The target is prefoldin subunit 1 from Mucoromycotina, possibly just one domain of it: MSAMNDEAIRNIFIELQAKYISSQQQVNTVKAQIQAKQRDRKMAELTRRELDTLESDTKTYKPVGKMFIQSPLSDMKTQYTKGVEKADEQIQQLEKSQKYWERAAAEAQGNLKDILNGPRSM

The starting design is a 78-residue minibinder: SDKAAMVLLDDDGRVIGLGRFDGPEASEERRKRFAASLSPRSRRRYAEMLEGVIAEEDPDSVVARNMRAFLRDLRALD

Co-folded model of the target and the binder:
Amino acid sequence: MSAMNDEAIRNIFIELQAKYISSQQQVNTVKAQIQAKQRDRKMAELTRRELDTLESDTKTYKPVGKMFIQSPLSDMKTQYTKGVEKADEQIQQLEKSQKYWERAAAEAQGNLKDILNGPRSM
Amino acid sequence: SDKAAMVLLDDDGRVIGLGRFDGPEASEERRKRFAASLSPRSRRRYAEMLEGVIAEEDPDSVVARNMRAFLRDLRALD
Repeated sequence: MSAMNDEAIRNIFIELQAKYISSQQQVNTVKAQIQAKQRDRKMAELTRRELDTLESDTKTYKPVGKMFIQSPLSDMKTQYTKGVEKADEQIQQLEKSQKYWERAAAEAQGNLKDILNGPRSM
Repeated sequence: SDKAAMVLLDDDGRVIGLGRFDGPEASEERRKRFAASLSPRSRRRYAEMLEGVIAEEDPDSVVARNMRAFLRDLRALD
């Protein structure tokens, strides 16, 4: 316990602060990614609903590169339905990542509190 | 049917709208609102792409007529 010098304690403290800050930055990044994906999901859902209002003989076009390509209406509907499903899967994975980084930040914060307020038995 | 629709994407591939090509009278307000919702850069890009499609379509087709109407709306806002 008392054999540990002040420089070693200071280095451990700095490392834990860096871990806390880095973990919190990851939480913020993942939260932003979730919000972006939720917007993508909403737009895909709205687009599918608009496609459902079209008559079955409607010609549908999508931009591909520098040109518009005709694509069957049924293929367009399927594309956006699958887009919603894929976005849901991606949001679920991002939510797991957010929980991971939240736990990492909490562990670093707890370790920092132990150093600041704990006994010198370590 | 004389109807046509197109999906418009932003530079990142995200959907920004669905343009419908109903008959000119039935769709004129919606068509103009949609054109107005695009940025000036997007309006110019889509105008160029539409010129390509129109040039390859039968000029007497319903699709070509409706696309020319949308092209006019895009350019009226430049």

The site combines a target helix, running through Asp40, Thr47 and Glu50, with neighbouring strands that carry Tyr61 and Phe68. The binder's first strand pairs with the backbone of target Lys59 and Tyr61, while its second strand lies against the helix and its second helix covers target Phe68. All structures and outcomes here come from comparing computed predictions, and none is measured.

What do the binder replacements K3R, R20E and V53L do together?

Result: They are predicted to weaken binding. In the starting binder, Lys3 rests against target Glu55 and Thr58, Arg20 hydrogen-bonds to target Thr53, and Val53 touches target Phe68. The variant cannot be placed reliably. Adding a negative charge near an acidic stretch may hurt, but this step cannot separate the three effects.

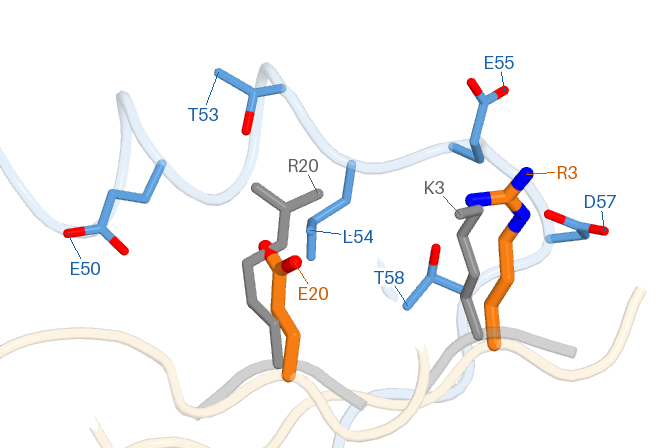
K3R and R20E near target Thr53, Leu54 and Glu55, with old side chains gray, new ones orange and target residues blue. Each close-up shows one of several predicted models, with close polar atoms joined by dashes; only those that persist from model to model count as bonds in the text.

How does M6V, in the first strand, fare?

Result: The modelled interaction gets weaker. Binder Met6 lies against the rings of target Tyr61 and Phe68. Valine is shorter and branches near the backbone, so it may not reach both, though the variant's pose is too uncertain to confirm this.

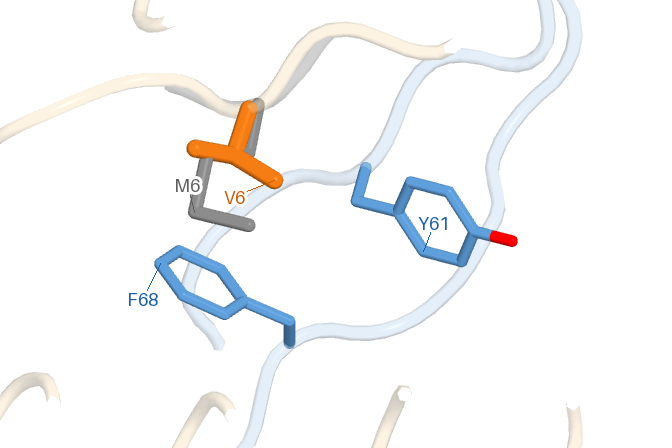
M6V beside target Tyr61 and Phe68.

What happens with L8N, L18F and R20H?

Result: This design is far less likely to bind, by the model, and has no dependable pose. Before the change, binder Leu8 grazes target Phe68, Leu18 meets target Glu50 and Leu51, and Arg20 reaches target Thr53 and Leu54. A bulky ring against the helix, a polar group in the first strand or the missing arginine could each contribute.

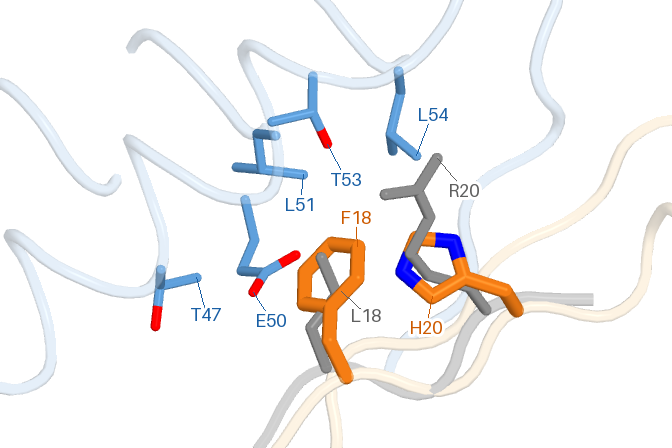
L18F and R20H near target Glu50, Leu51, Thr53 and Leu54.

What about A4Q alone?

Result: It is predicted to weaken binding greatly. Binder Ala4 only brushes target Thr58, Lys59 and Tyr61, but it sits within the paired strand. Glutamine may need more room than the pairing allows, an inference only, since the model cannot settle on a complex.

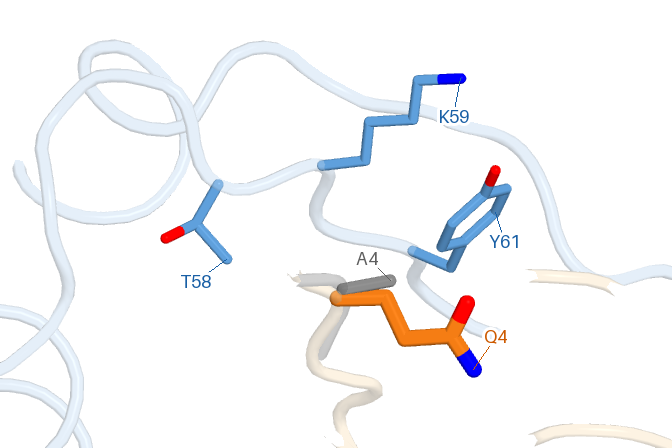
A4Q beside target Thr58, Lys59 and Tyr61.

And A5L, one position along?

Result: The design is predicted to bind much worse. Binder Ala5 makes backbone hydrogen bonds with target Lys59 and Tyr61 and sets its methyl group against target Leu54. No trustworthy pose emerges with leucine. Both side chains are nonpolar, which suggests that fit matters here.

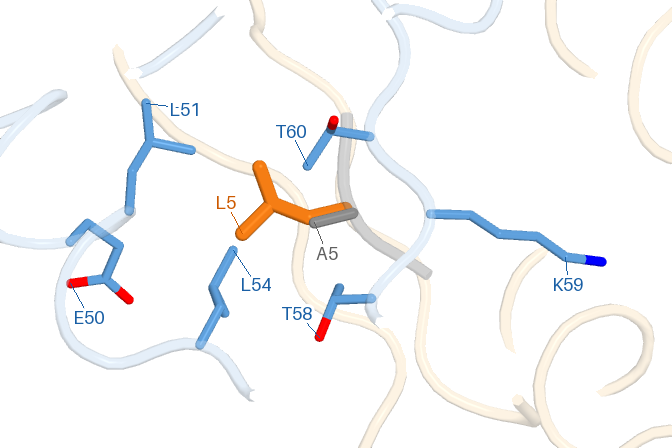
A5L among target Leu54, Thr58, Lys59 and Thr60.

What comes of combining V7A, L8M and L18I?

Result: The modelled interaction gets stronger, and this becomes the best design so far. Binder Ile18 keeps leucine's contacts with target Glu50 and Leu51, adding packing against Thr47 and a backbone hydrogen bond to Glu50. Binder Ala7 stays paired with target Tyr61 but gives up valine's contacts with target Met76 and Tyr80, and binder Met8 has no lasting contact.

Binder Arg20 also loses its hydrogen bond to target Thr53, and Ser1 loses one to target Asp57, though it bonds to that residue's backbone. A closer fit along the helix may outweigh these losses, but no replacement is tested alone. All three carry forward.

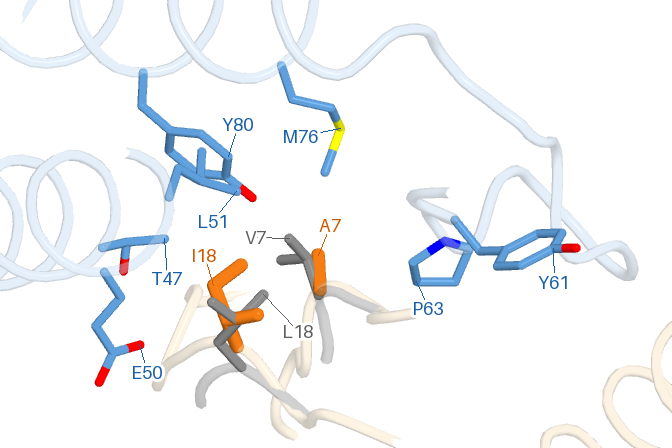
V7A and L18I with target Thr47, Glu50, Leu51, Tyr61 and Tyr80.

How does the second strand respond to G17Y?

Result: Predicted binding is about the same, and the replacement is not kept. Binder Gly17 skims target Thr47 and Glu50, while tyrosine skims only Glu50. The ring seems to find room without finding a useful partner.

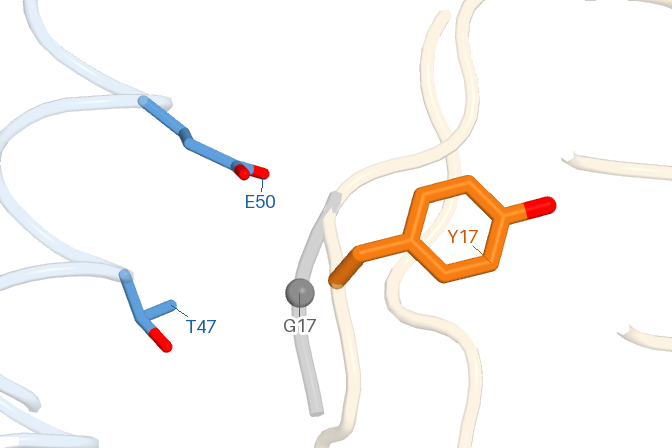
G17Y near target Thr47 and Glu50.

What do S1G, K3Y and Y46L do?

Result: They are predicted to weaken binding sharply, leaving the pose unresolved. In the best design so far, Ser1 bonds to the backbone of target Asp57, Lys3 forms salt bridges with target Glu55 and Asp57, and Tyr46 leans on target Phe68. Removing both a complementary charge and an aromatic contact plausibly accounts for some of the drop.

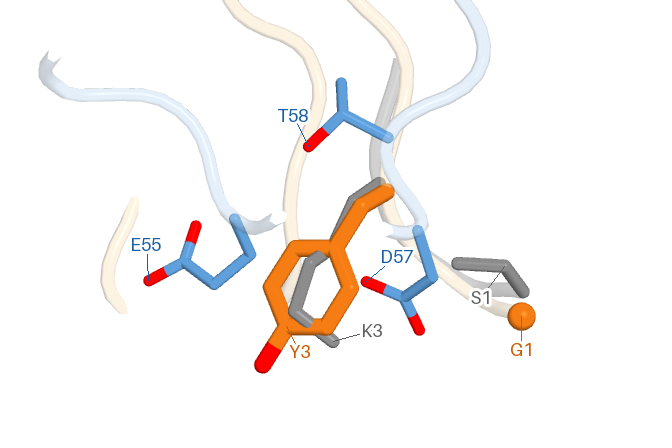
K3Y and S1G near target Glu55, Asp57 and Thr58.

What if S1G comes with R30A and M49E?

Result: Binding becomes much less likely, by the model, which offers no reliable placement. Binder Arg30, in the first helix, ordinarily forms a salt bridge with target Glu50, something alanine cannot do. Binder Met49, in the second helix, nestles among target Pro63, Lys66, Met67 and Phe68. Burying glutamate in that largely nonpolar patch is probably costly, although its share is unknown.

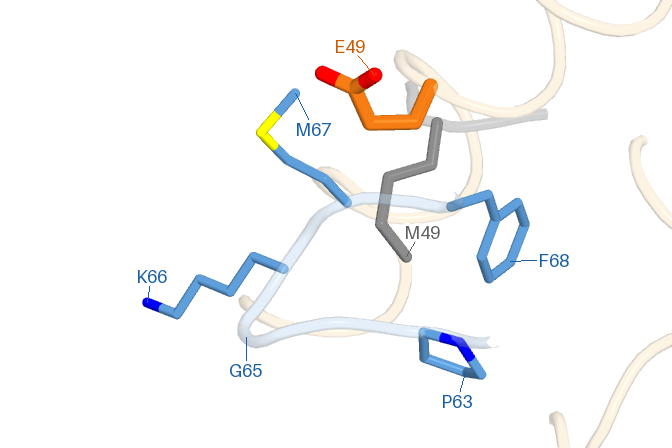
M49E among target Pro63, Lys66, Met67 and Phe68.

How do A4W, A5E and G17H turn out?

Result: The modelled interaction is far weaker, and the new contacts are uncertain. Binder Ala4 and Ala5, which lie along target Lys59 and Tyr61, give way to a large ring and an acid. Given the earlier single replacements, these are likelier causes than histidine at lightly contacting position 17.

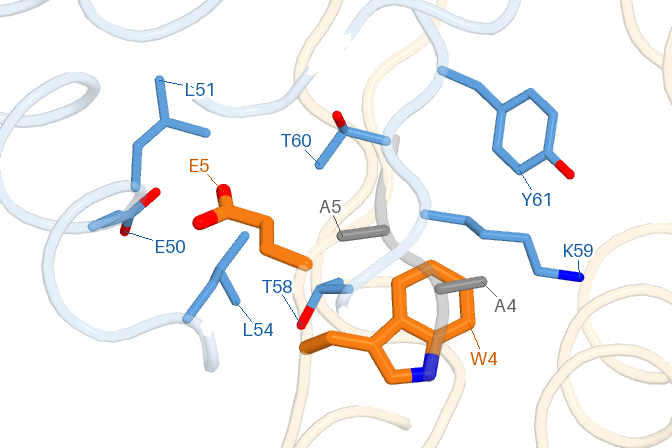
A5E and A4W, laid onto the earlier design's pose, near target Leu54, Lys59 and Tyr61.

What follows from A5S, I18F and E57R?

Result: The variant is predicted to bind much more weakly, with no convincing pose. Serine brings a polar group to the spot facing target Leu54, and phenylalanine replaces the isoleucine fitted against the target helix. Binder Glu57, in a loop, has a salt bridge to target Lys59 and a hydrogen bond to target Tyr61, whereas arginine would tend to repel that lysine. Any of these could matter.

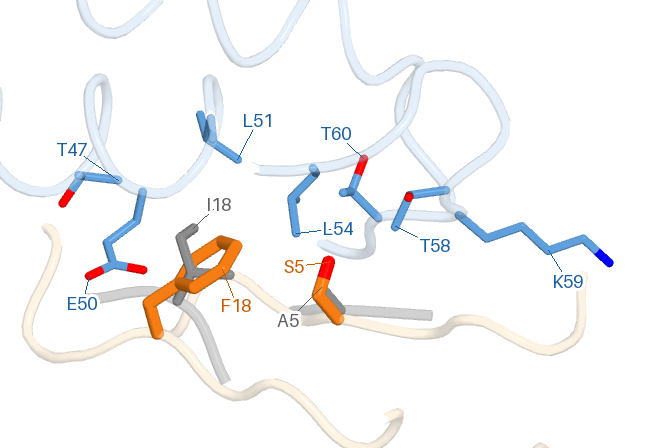
I18F and A5S near target Thr47, Glu50, Leu51 and Leu54.

What does K3N do by itself?

Result: It is predicted to bind worse. Binder Asn3 preserves the backbone pairing with target Lys59 and the contact with Thr58, but makes hydrogen bonds to target Glu55 and Asp57 where lysine makes salt bridges. This acidic loop appears to prefer lysine's charge and reach to a short, neutral amide.

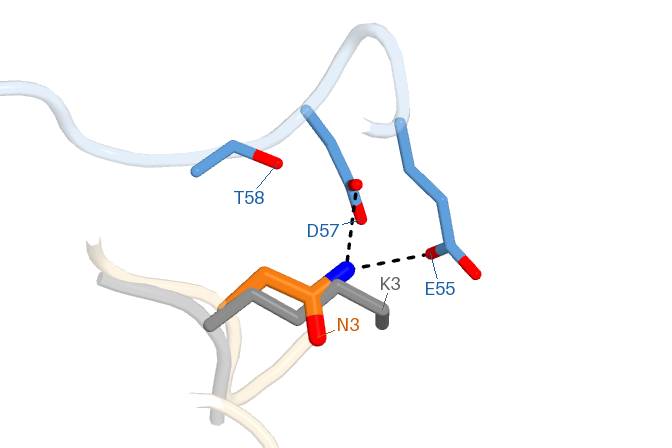
K3N beside target Glu55, Asp57 and Thr58.

How about P24D, in a binder loop?

Result: This step is predicted to strengthen binding, and it joins the best design so far. Neither proline nor aspartate holds a contact with the target, so the contacts do not explain the gain. An effect on the binder's own loop is one possibility.

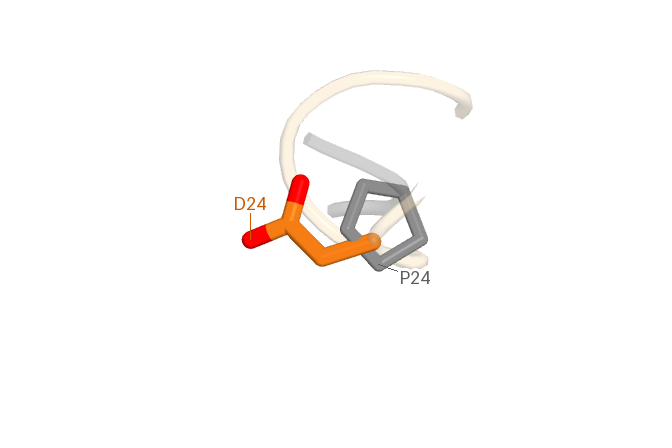
P24D, with no target residue close enough to draw.

What does the nearby replacement D22E do?

Result: The modelled interaction is essentially unchanged, so binder Asp22 stays. Both acids lack a steady target partner. Binder Val15 loses its contact with target Tyr80, at no evident cost.

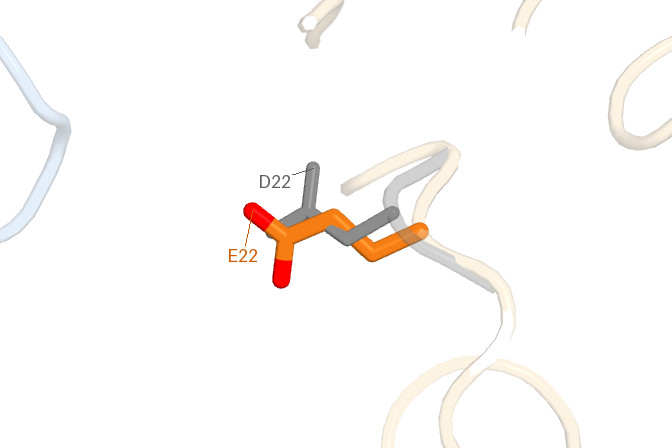
D22E, with no target residue in drawing range.

What happens when R41E reverses a charge in the second helix?

Result: The design is about as likely to bind as before, by the model, and the replacement is left behind. Neither side chain consistently engages the target, which may be why the charge matters little.

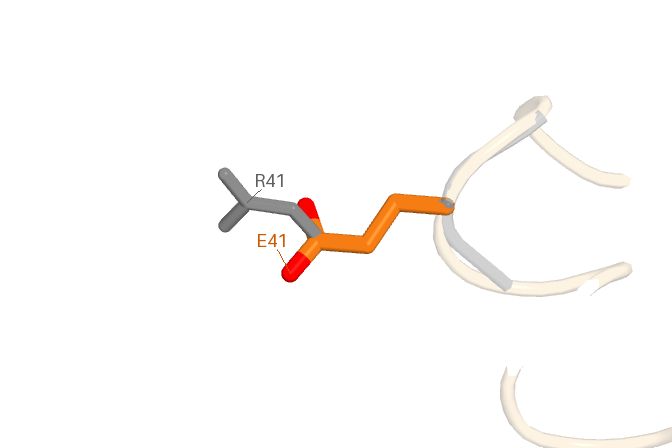
R41E, with no target residue near enough to show.

How does N66Q, in the third helix, compare?

Result: Predicted binding holds roughly level, and binder Asn66 remains. Neither amide keeps a target contact. Elsewhere, binder Lys3 loses its salt bridge to target Asp57 and its packing on Thr58, suggesting that not all its contacts are essential.

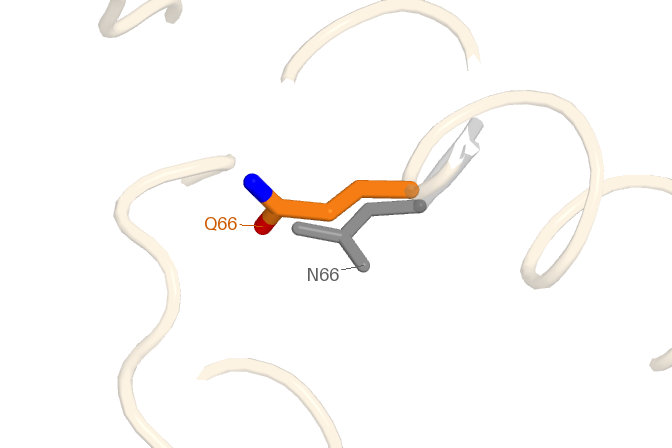
N66Q, without any target residue close enough to appear.

What do A5L, A7L and R20Q do together?

Result: They are predicted to weaken binding greatly, although the strand pairing survives. Binder Leu5 touches target Thr58 and Thr60 as well as Leu54, Leu7 reaches target Lys62, Met76 and Tyr80, and Tyr46 picks up target Pro63. However, binder Gln20 only grazes target Leu54, where arginine rests against it. Binder Ser1 and Lys3 lose their hydrogen bond and salt bridge to target Asp57, and Val15 leaves target Pro63. The larger side chains may shift the binder, so added contacts need not mean a better fit.

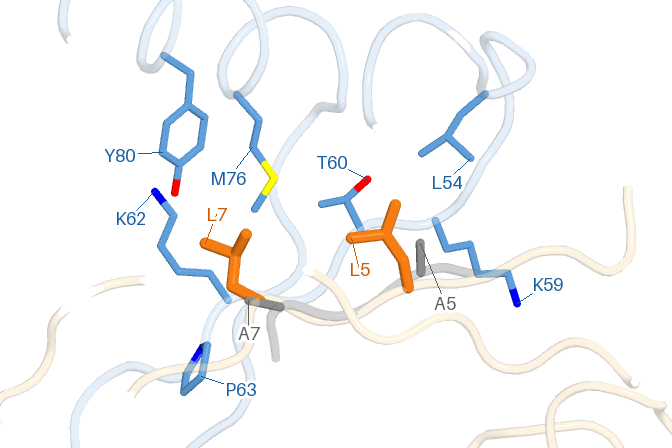
A5L and A7L among target Leu54, Thr60, Lys62, Met76 and Tyr80.

What is the effect of I16A, G19L and A55R?

Result: The design is predicted to bind more tightly, and all three are kept. Binder Ala16 brushes target Met43, whereas isoleucine also brushes Thr47. Binder positions 19, in the second strand, and 55, in the second helix, have no stable target contact before or after.

Elsewhere, binder Ala7 gains target Lys62, Met8 gains target Phe68, and Val15 trades target Pro63 for Met43. The binder may be settling differently, though no single replacement can take the credit.

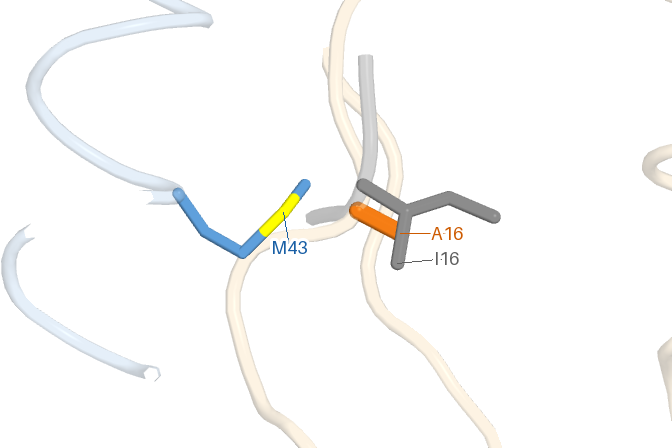
I16A near target Met43.

The best design overall carries V7A, L8M, I16A, L18I, G19L, P24D and A55R, and is predicted to bind far better than the start: SDKAAMAMLDDDGRVAGILRFDGDEASEERRKRFAASLSPRSRRRYAEMLEGVIREEDPDSVVARNMRAFLRDLRALD

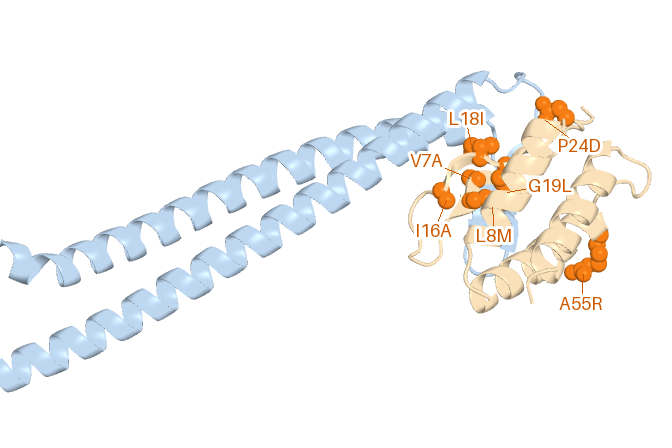
The final complex, with the target pale blue, the binder pale orange and side chains that differ from the start as orange spheres.

Against this target, the predictions favor a binder strand that pairs with target Lys59 and Tyr61 through positions 3, 5 and 7. They prefer lysine at 3, beside the acidic loop, and alanine at 4 and 5, with alanine also serving at 7. Around target Tyr61 and Phe68, they favor methionine at binder position 6, within a nonpolar cover that includes binder Met8, Tyr46, Met49 and Val53.

Along the target helix, the favored design uses the branched, nonpolar Val15 and Ile18. Its Arg14, Arg30 and Glu57 match the charges of target Asp40, Glu50 and Lys59 respectively, though support for these positions comes only from contacts or combined replacements. Positions off the interface can count too, as aspartate at 24 shows.

The clearest things to avoid, by the model, are asparagine at binder position 3, glutamine at 4, leucine at 5 and valine at 6. Phenylalanine at 18, glutamate at 49, replacing Arg20 and removing the matched charges at 30 or 57 also look unfavorable, with less certainty because each comes with other changes.